# Reshaping a minibinder against a bacterial DNA ligase

The target is a DNA ligase, an enzyme that seals breaks in DNA, from a Dependentiae bacterium. The sequence may cover just one domain.

Target sequence: MNQKKSVIEPIFVVHKHNARTLHYDLRLEEAGVLKSWAIPKGPSTDPQDKRLAIQTPDHPFSYATFEGILKEGYGAGSVLLWDTGTFENLHSPQSLTSCIEKGRIAVLFHGQKMQGEYILIRTKLHHQNSWLFFKVNDEKAKIFYSITSAEPYSVISGKTTEELEKV

The site combines a few strands, a short helical stretch and the surrounding loops. Facing it is a 70-residue minibinder with two helices joined by a loop.

Starting binder: MTEEELEERLEEMAEAKKKVAKFLKKAAKKGGITDRKTRGEFTKLLLPFNEALRAVEKAQEELKEAEAAQ

This is the structural model for those sequences.
Amino acid sequence: MNQKKSVIEPIFVVHKHNARTLHYDLRLEEAGVLKSWAIPKGPSTDPQDKRLAIQTPDHPFSYATFEGILKEGYGAGSVLLWDTGTFENLHSPQSLTSCIEKGRIAVLFHGQKMQGEYILIRTKLHHQNSWLFFKVNDEKAKIFYSITSAEPYSVISGKTTEELEKV
Amino acid sequence: MTEEELEERLEEMAEAKKKVAKFLKKAAKKGGITDRKTRGEFTKLLLPFNEALRAVEKAQEELKEAEAAQ
């Protein structure tokens, strides 16, 4: 039995991080933090693409709106706010925390770029904390299409990674 | 910093987040944020949201320090 008033769908973020190697970070809001996965090849709209996603430590929720240059440290490079929006946990009322524990997450994205249903499933095929991230075959699926190539720009600045890196 | 002050900052953040989330969902239905005008509108909503997020972080840190000092 959920209270209807003041229900605000949680926010997700996809950061495009050009560090030593280019990767994308998917971040899902849960309980005041950002549950996070690094996705080296980035998201895909093609249901046949099962993308490796490595779960990384939680980030503070305040990081959700970050875009800029990280000058020092392991992750030095540019961070571009590539996509953001709301999402729905399709296993509700089961919490996202419980879904993570069980190793299966189904979300409906209402992003500026990513839309429709996606699945994250934990796997033992690679490293510990490895997941597979993939599109469900719904009306938002699109084959023969690279969303990361077609929409390379920031949703807040309109800049590409190259433009963000220029002084 | 008290737990009551932190709760006030959290409520302020929730209100700012509500405006951002409504904007993002509306923009998604219209095909996403694809033009300069819409990005400008988003940026204007982000300013108070970022300020509220920073305030919550500051309050949380101050509360932790106060509790550790006891």

Every structure and every change in binding described here comes from computation, with nothing measured. Each round makes one or more swaps in the parent sequence, the best design so far, and is compared with it. Swapped positions always belong to the binder.

## Round 1: K17H

Lys17, in the binder's first helix, packs against the target's Ile8, Ile11 and Phe61 and forms a salt bridge with Glu29. Can histidine do that job?

The variant is predicted to bind worse. His17 keeps the packing but offers Glu29 only a hydrogen bond, probably a weaker link, since histidine is mostly uncharged.

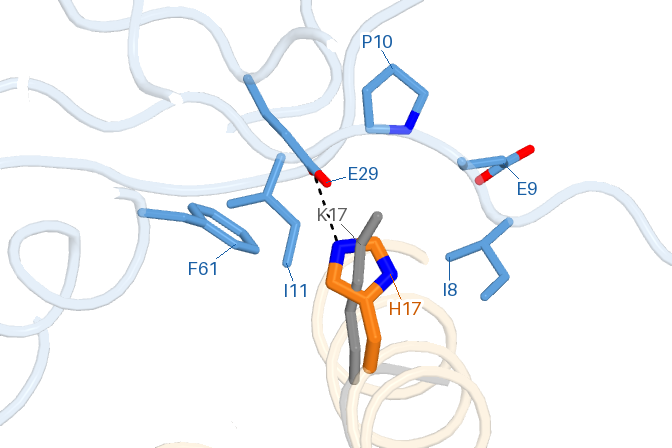
K17H, with the old side chain in gray, the new one in orange and target residues, including Ile8, Ile11, Glu29 and Phe61, in blue. The close-ups each come from a single predicted structure, whose polar contacts are dashed; a bond that most other predictions lack is treated as absent in the text.

## Round 2: L24A

Further along that helix, Leu24 rests on the target's Thr84 and Gly85, and its backbone hydrogen-bonds to Gln112. What happens with alanine?

Predicted binding is about the same, and the parent sequence stays. Ala24 loses the packing but keeps the backbone bond, while a few second-helix contacts shift. Leucine's bulk seems dispensable.

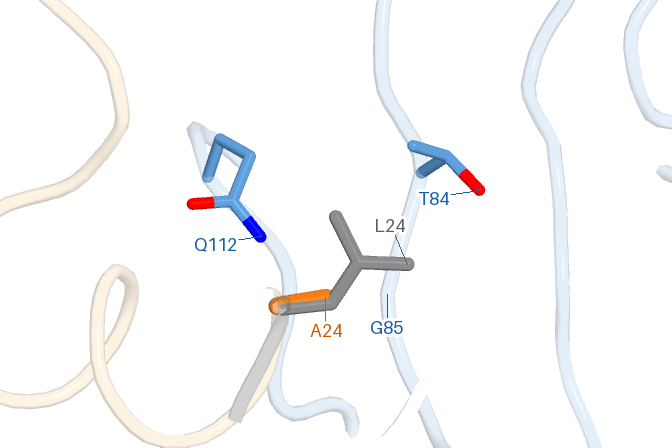
L24A beside the target's Thr84, Gly85 and Gln112.

## Round 3: K17R

Can arginine, also positive, replace Lys17 between the target's Ile8, Ile11, Phe61 and Glu29?

The modelled interface deteriorates sharply. Arg17 retains the salt bridge and adds a hydrogen bond to the target's Glu9 backbone, but leaves Ile11. Charge alone is evidently not enough, and the broad guanidinium tip may fit less well than lysine's slim one.

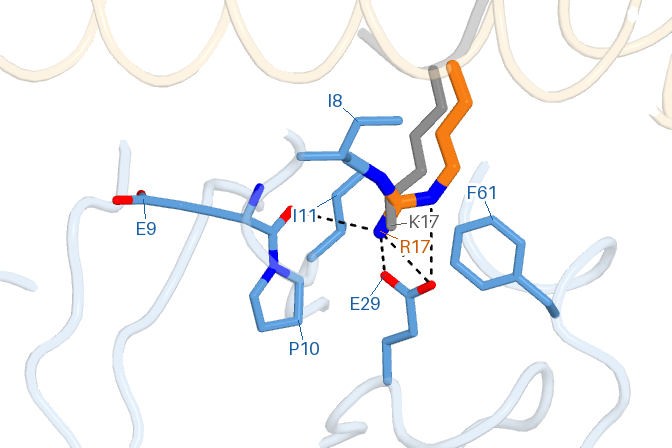
K17R among the target's Ile8, Glu9, Ile11, Glu29 and Phe61.

## Round 4: F42L

Phe42, in the second helix, lies against the target's Thr84 and Ile156. Will leucine serve there?

By the model, this variant is far less likely to bind, and it has no reliable placement on the target. The smaller side chain may fail to fill the space the ring occupies.

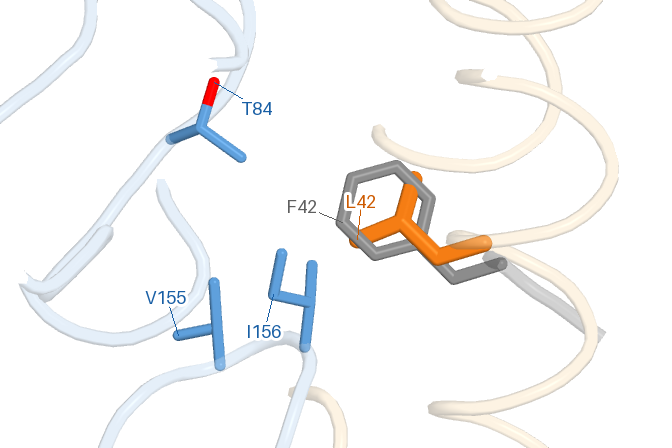
F42L near the target's Thr84, Val155 and Ile156.

## Round 5: L24V

How does valine fare in place of Leu24, which covers the target's Thr84 and Gly85 and bonds to Gln112?

It is predicted to bind much worse. Val24 keeps Gly85 and the backbone bond but loses Thr84. Alanine loses more packing without penalty, so the likelier cause is valine's branching next to the backbone, which can be awkward in a helix.

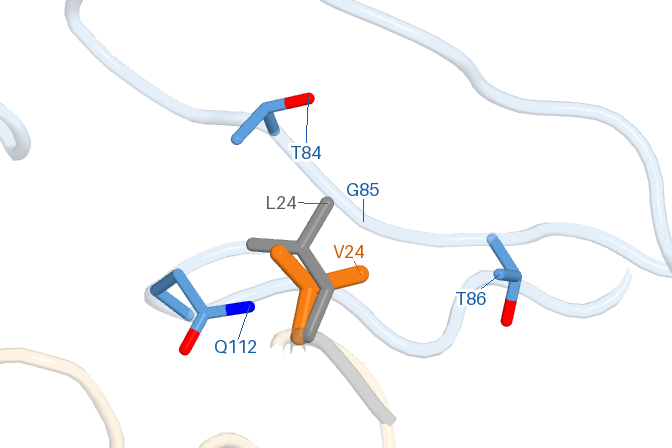
L24V with the target's Thr84, Gly85, Thr86 and Gln112.

## Round 6: A28E/I33F/L46E

The binder's Ala28 makes a backbone hydrogen bond to the target's Gln115. Ile33, in the loop, touches and bonds to Gln112, and Leu46, in the second helix, meets Thr65 and Ile156. What do two acids and a ring do here?

The modelled interface deteriorates badly, leaving no dependable binding pose. A charge against the greasy Ile156 could be costly, but the three swaps cannot be separated.

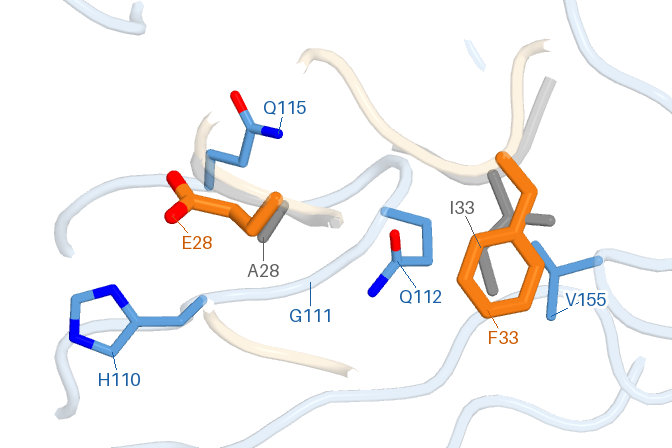
A28E and I33F near the target's His110, Gln112, Gln115 and Val155.

## Round 7: L24F

What if Leu24, over the target's Thr84 and Gly85, becomes phenylalanine?

Predicted binding falls steeply, and the model cannot settle on a complex. With alanine tolerated and valine and phenylalanine penalized, this position seems more sensitive to shape than to the amount of packing.

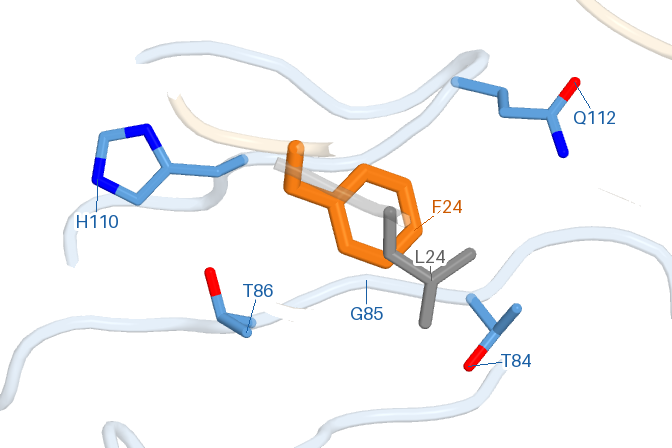
L24F near the target's Thr84, Gly85, His110 and Gln112.

## Round 8: A28K/F49A/E57K

Ala28 bonds to the target's Gln115. In the second helix, Phe49 sits on the target's Phe61 and Thr65, and Glu57 hydrogen-bonds to Ser62. How do two lysines and an alanine compare?

The variant is much less likely to bind, by the model, and its position is uncertain. Lost aromatic packing, crowding at position 28 or the charge reversal could each contribute.

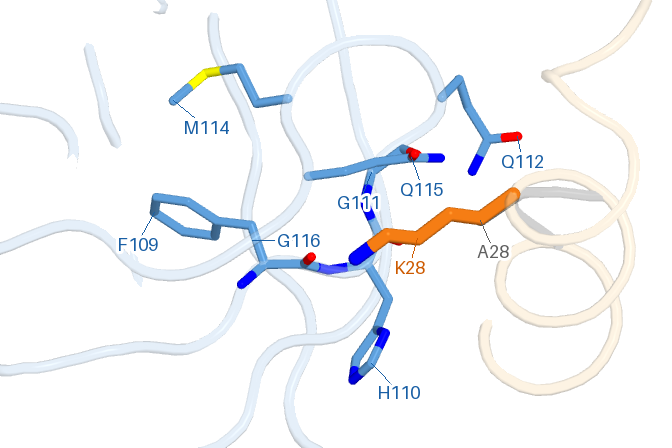
A28K, with the variant laid onto the earlier design's pose, near the target's His110, Gln112 and Gln115.

## Round 9: A21H/K25N/R54F

In the first helix, Ala21 grazes the target's Glu9 and Thr86, while Lys25 lies against His110 and pairs with Glu9. Arg54, in the second, just brushes Ser62. What comes of changing all three?

Binding is predicted to be far worse, with no trustworthy pose. Asparagine cannot supply the Glu9 salt bridge, though either new ring might also be responsible.

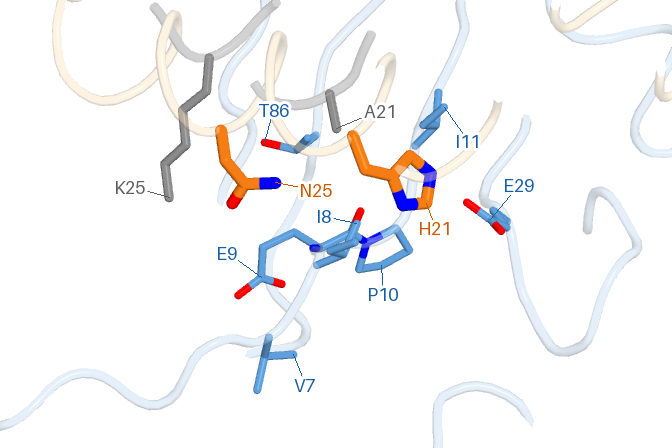
K25N and A21H near the target's Ile8, Glu9, Ile11 and Thr86.

## Round 10: T34K

Thr34, in the binder's loop, has no lasting contact with the target. Does a lysine there matter?

The modelled interface improves, and T34K joins the parent sequence. Lys34 forms a salt bridge with the target's Glu151. Its length and charge apparently recruit a new partner without sacrificing an existing one.

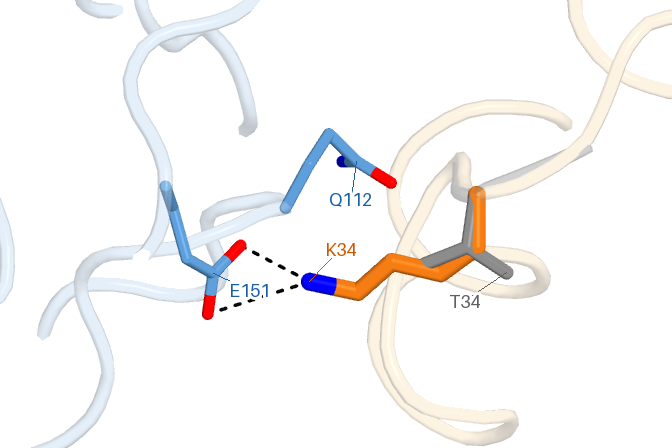
T34K with the target's Gln112 and Glu151.

## Round 11: I33Y

Next door, Ile33 leans on the target's Gln112 and bonds to it through the backbone. What does tyrosine bring?

The design is predicted to bind much worse. Tyr33 holds on to Gln112, reaches Lys113 and Val155, and hydrogen-bonds to Glu151. However, the binder's Leu24 loses its bond to Gln112 and Lys25 leaves His110, suggesting that the ring displaces the first helix.

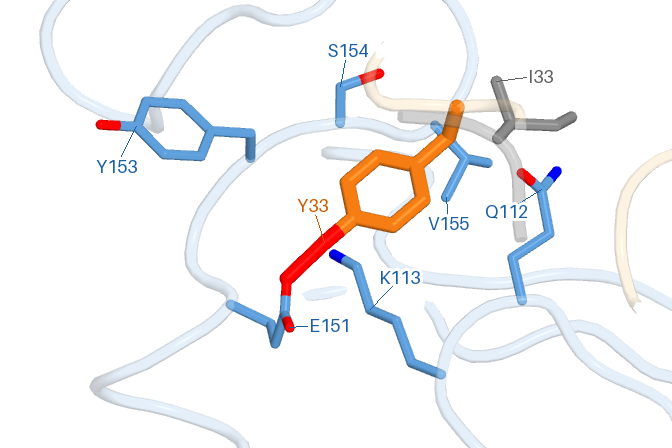
I33Y among the target's Gln112, Lys113, Glu151 and Val155.

## Round 12: V20A/K25M/A28S

Val20, in the first helix, has no consistent target partner. Lys25 pairs with the target's Glu9, both it and Ala28 touch His110, and Ala28 bonds to Gln115. How does this trio respond?

By the model, binding becomes far less likely, and no convincing complex emerges. As in round 9, the charge facing Glu9 is gone, which is suggestive, but the other swaps cloud the cause.

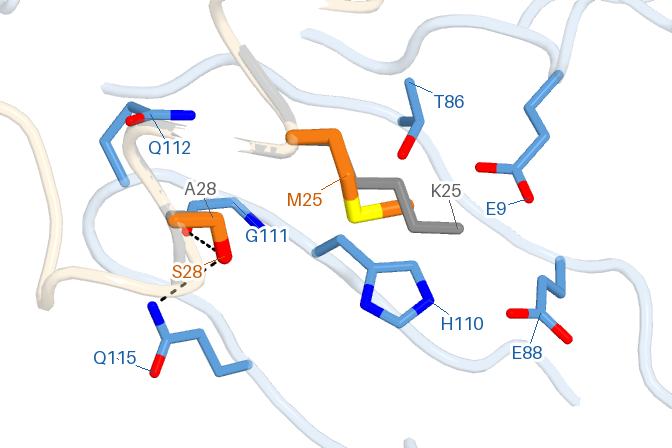
A28S and K25M near the target's Glu9, His110 and Gln115.

## Round 13: A14P

Ala14, in the first helix, only skims the target's Ile8. What does proline do there?

Predicted binding weakens. Pro14 skims Ile8 too, so contacts offer no explanation. Proline lacks the backbone NH that a helix relies on and may distort this one.

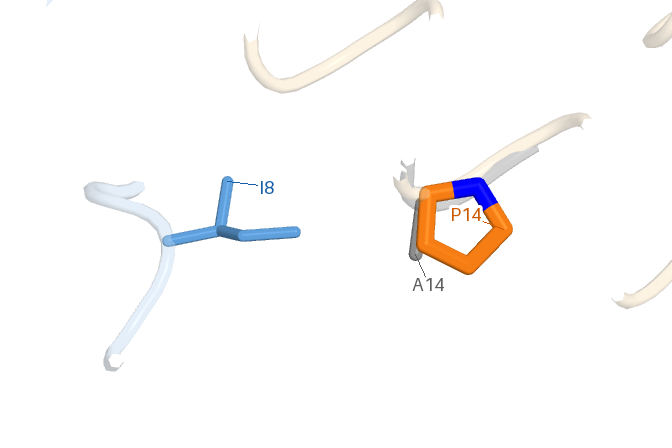
A14P beside the target's Ile8.

## Round 14: R54D

In the current parent sequence, Arg54 makes no sustained target contact. Does reversing its charge register?

Predicted binding is essentially unchanged, and the swap is not kept. Asp54 also stays clear of the target, which probably explains the indifference.

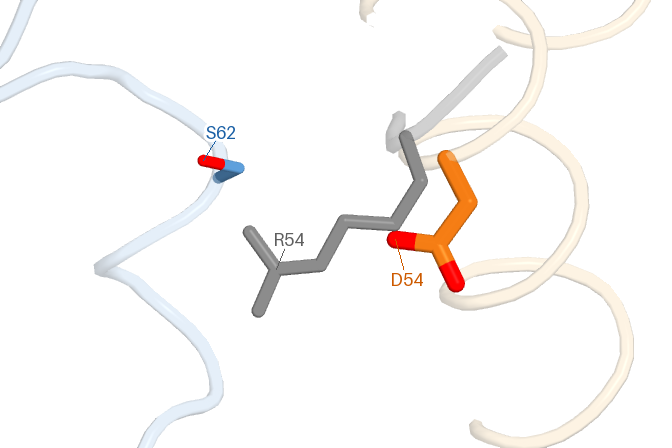
R54D near the target's Ser62.

## Round 15: A21V/T43N/L53I

Ala21 lightly touches the target's Ile8 and Thr86. In the second helix, Thr43 grazes Ile156, and Leu53 rests on Phe61 and Ser62. What do these swaps do together?

The variant is predicted to bind better, and all three enter the parent sequence. Val21 nestles against the target's Ile8, Glu9, Ile11 and Thr86, Asn43 hydrogen-bonds to the Ile156 backbone, and Ile53 keeps leucine's partners.

The binder's Lys17, Asn50 and Glu57 also gain bonds to the target's backbone, although Lys17 leaves Phe61 and Lys25 leaves His110. A filled gap and extra hydrogen bonds plausibly help, but no single swap can take the credit.

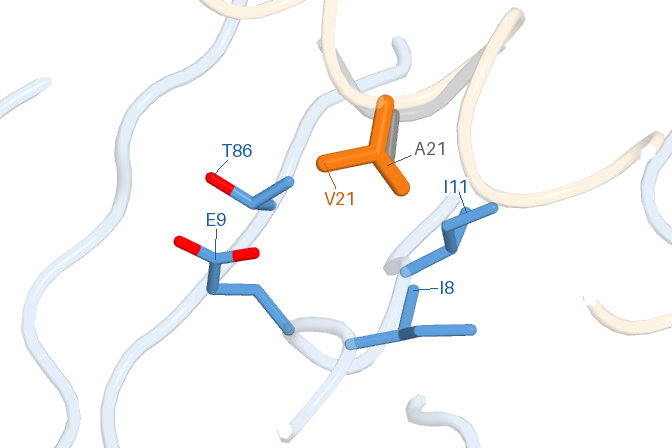
A21V among the target's Ile8, Glu9, Ile11 and Thr86.

## Round 16: K17Y

Lys17 now lies along the target's Ile8 and Ile11, bonds to the Glu9 backbone and pairs with Glu29. Can tyrosine take over?

The modelled interface deteriorates severely. Tyr17 touches Ile8, Ile11 and Phe61 but makes neither polar link. The binder's Met13 also loses Phe61, and Val21 loses Glu9 and Ile11. All three replacements suggest a need for both lysine's charge and its slender shape.

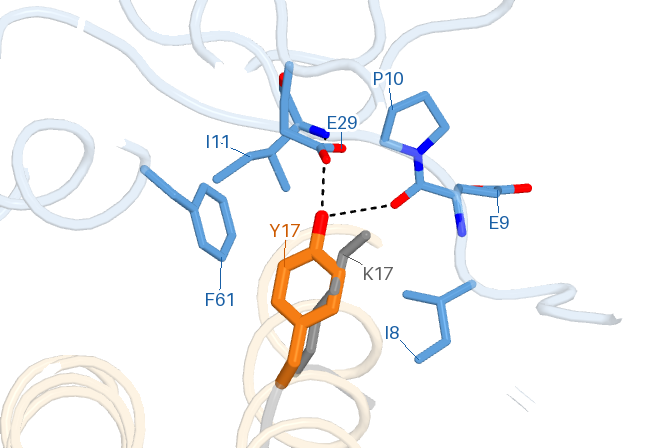
K17Y among the target's Ile8, Glu9, Ile11, Glu29 and Phe61.

## Round 17: I33R/R39A/F42W

Ile33 holds the target's Gln112. In the second helix, Arg39 runs along the target loop from Val155 to Gly158, and Phe42 meets Thr84 and Ile156. What follows when all three change?

The variant is less likely to bind, by the model. Trp42 keeps the packing and bonds to the Val155 backbone, but Ala39 touches only Ser157, and Arg33 trades Gln112 for glancing contact with Glu151 and Tyr153. The binder's Ala27 and Gly32 pick up Gln112, while Leu24's bond to it and Lys34's salt bridge disappear. The losses seem to outweigh the gains, though no swap is isolated.

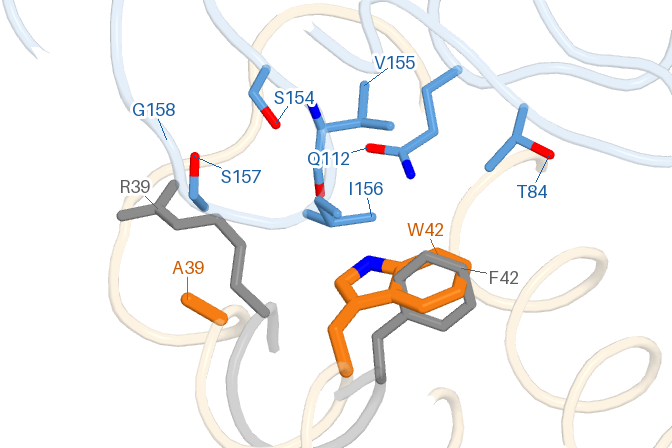
R39A and F42W near the target's Thr84, Val155, Ile156 and Ser157.

## What this target wants

The best design comes from round 15. It carries A21V/T34K/T43N/L53I, has a confidently modelled interface and is predicted to bind far better than the start.

Final binder: MTEEELEERLEEMAEAKKKVVKFLKKAAKKGGIKDRKTRGEFNKLLLPFNEAIRAVEKAQEELKEAEAAQ

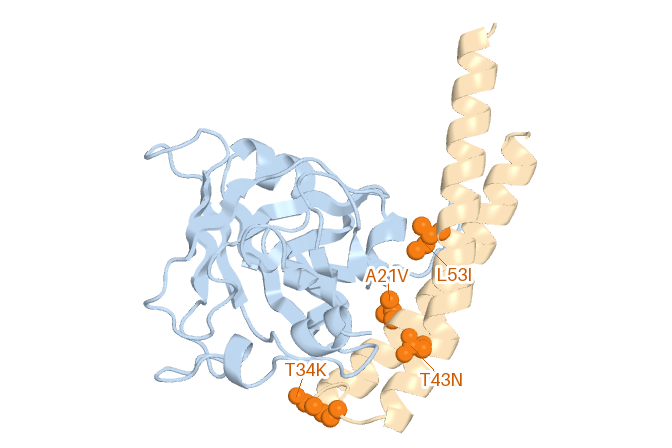
The whole final complex, with the target pale blue, the binder pale orange and side chains that differ from the start as orange spheres.

The predictions favor binder lysines facing the target's acids: Lys17 at Glu29, Lys34 at Glu151 and, less certainly, Lys25 at Glu9. They also favor an aromatic ring at position 42, against the target's Thr84 and Ile156, and isoleucine over tyrosine at 33. Position 24 accepts leucine or alanine, and 54 tolerates either charge.

Val21, Asn43 and Ile53 are favored as a set, supplying compact packing and a bond to the target's backbone. The binder's Ala28, Arg39, Leu46, Phe49 and Glu57 also line the interface and seem worth keeping, though none is tested alone.

The predictions argue against replacing Lys17, even with arginine, against valine or phenylalanine at 24, against shrinking Phe42 to leucine, and against proline in the first helix. Extra contacts are a poor bargain when they appear to unseat those already in place.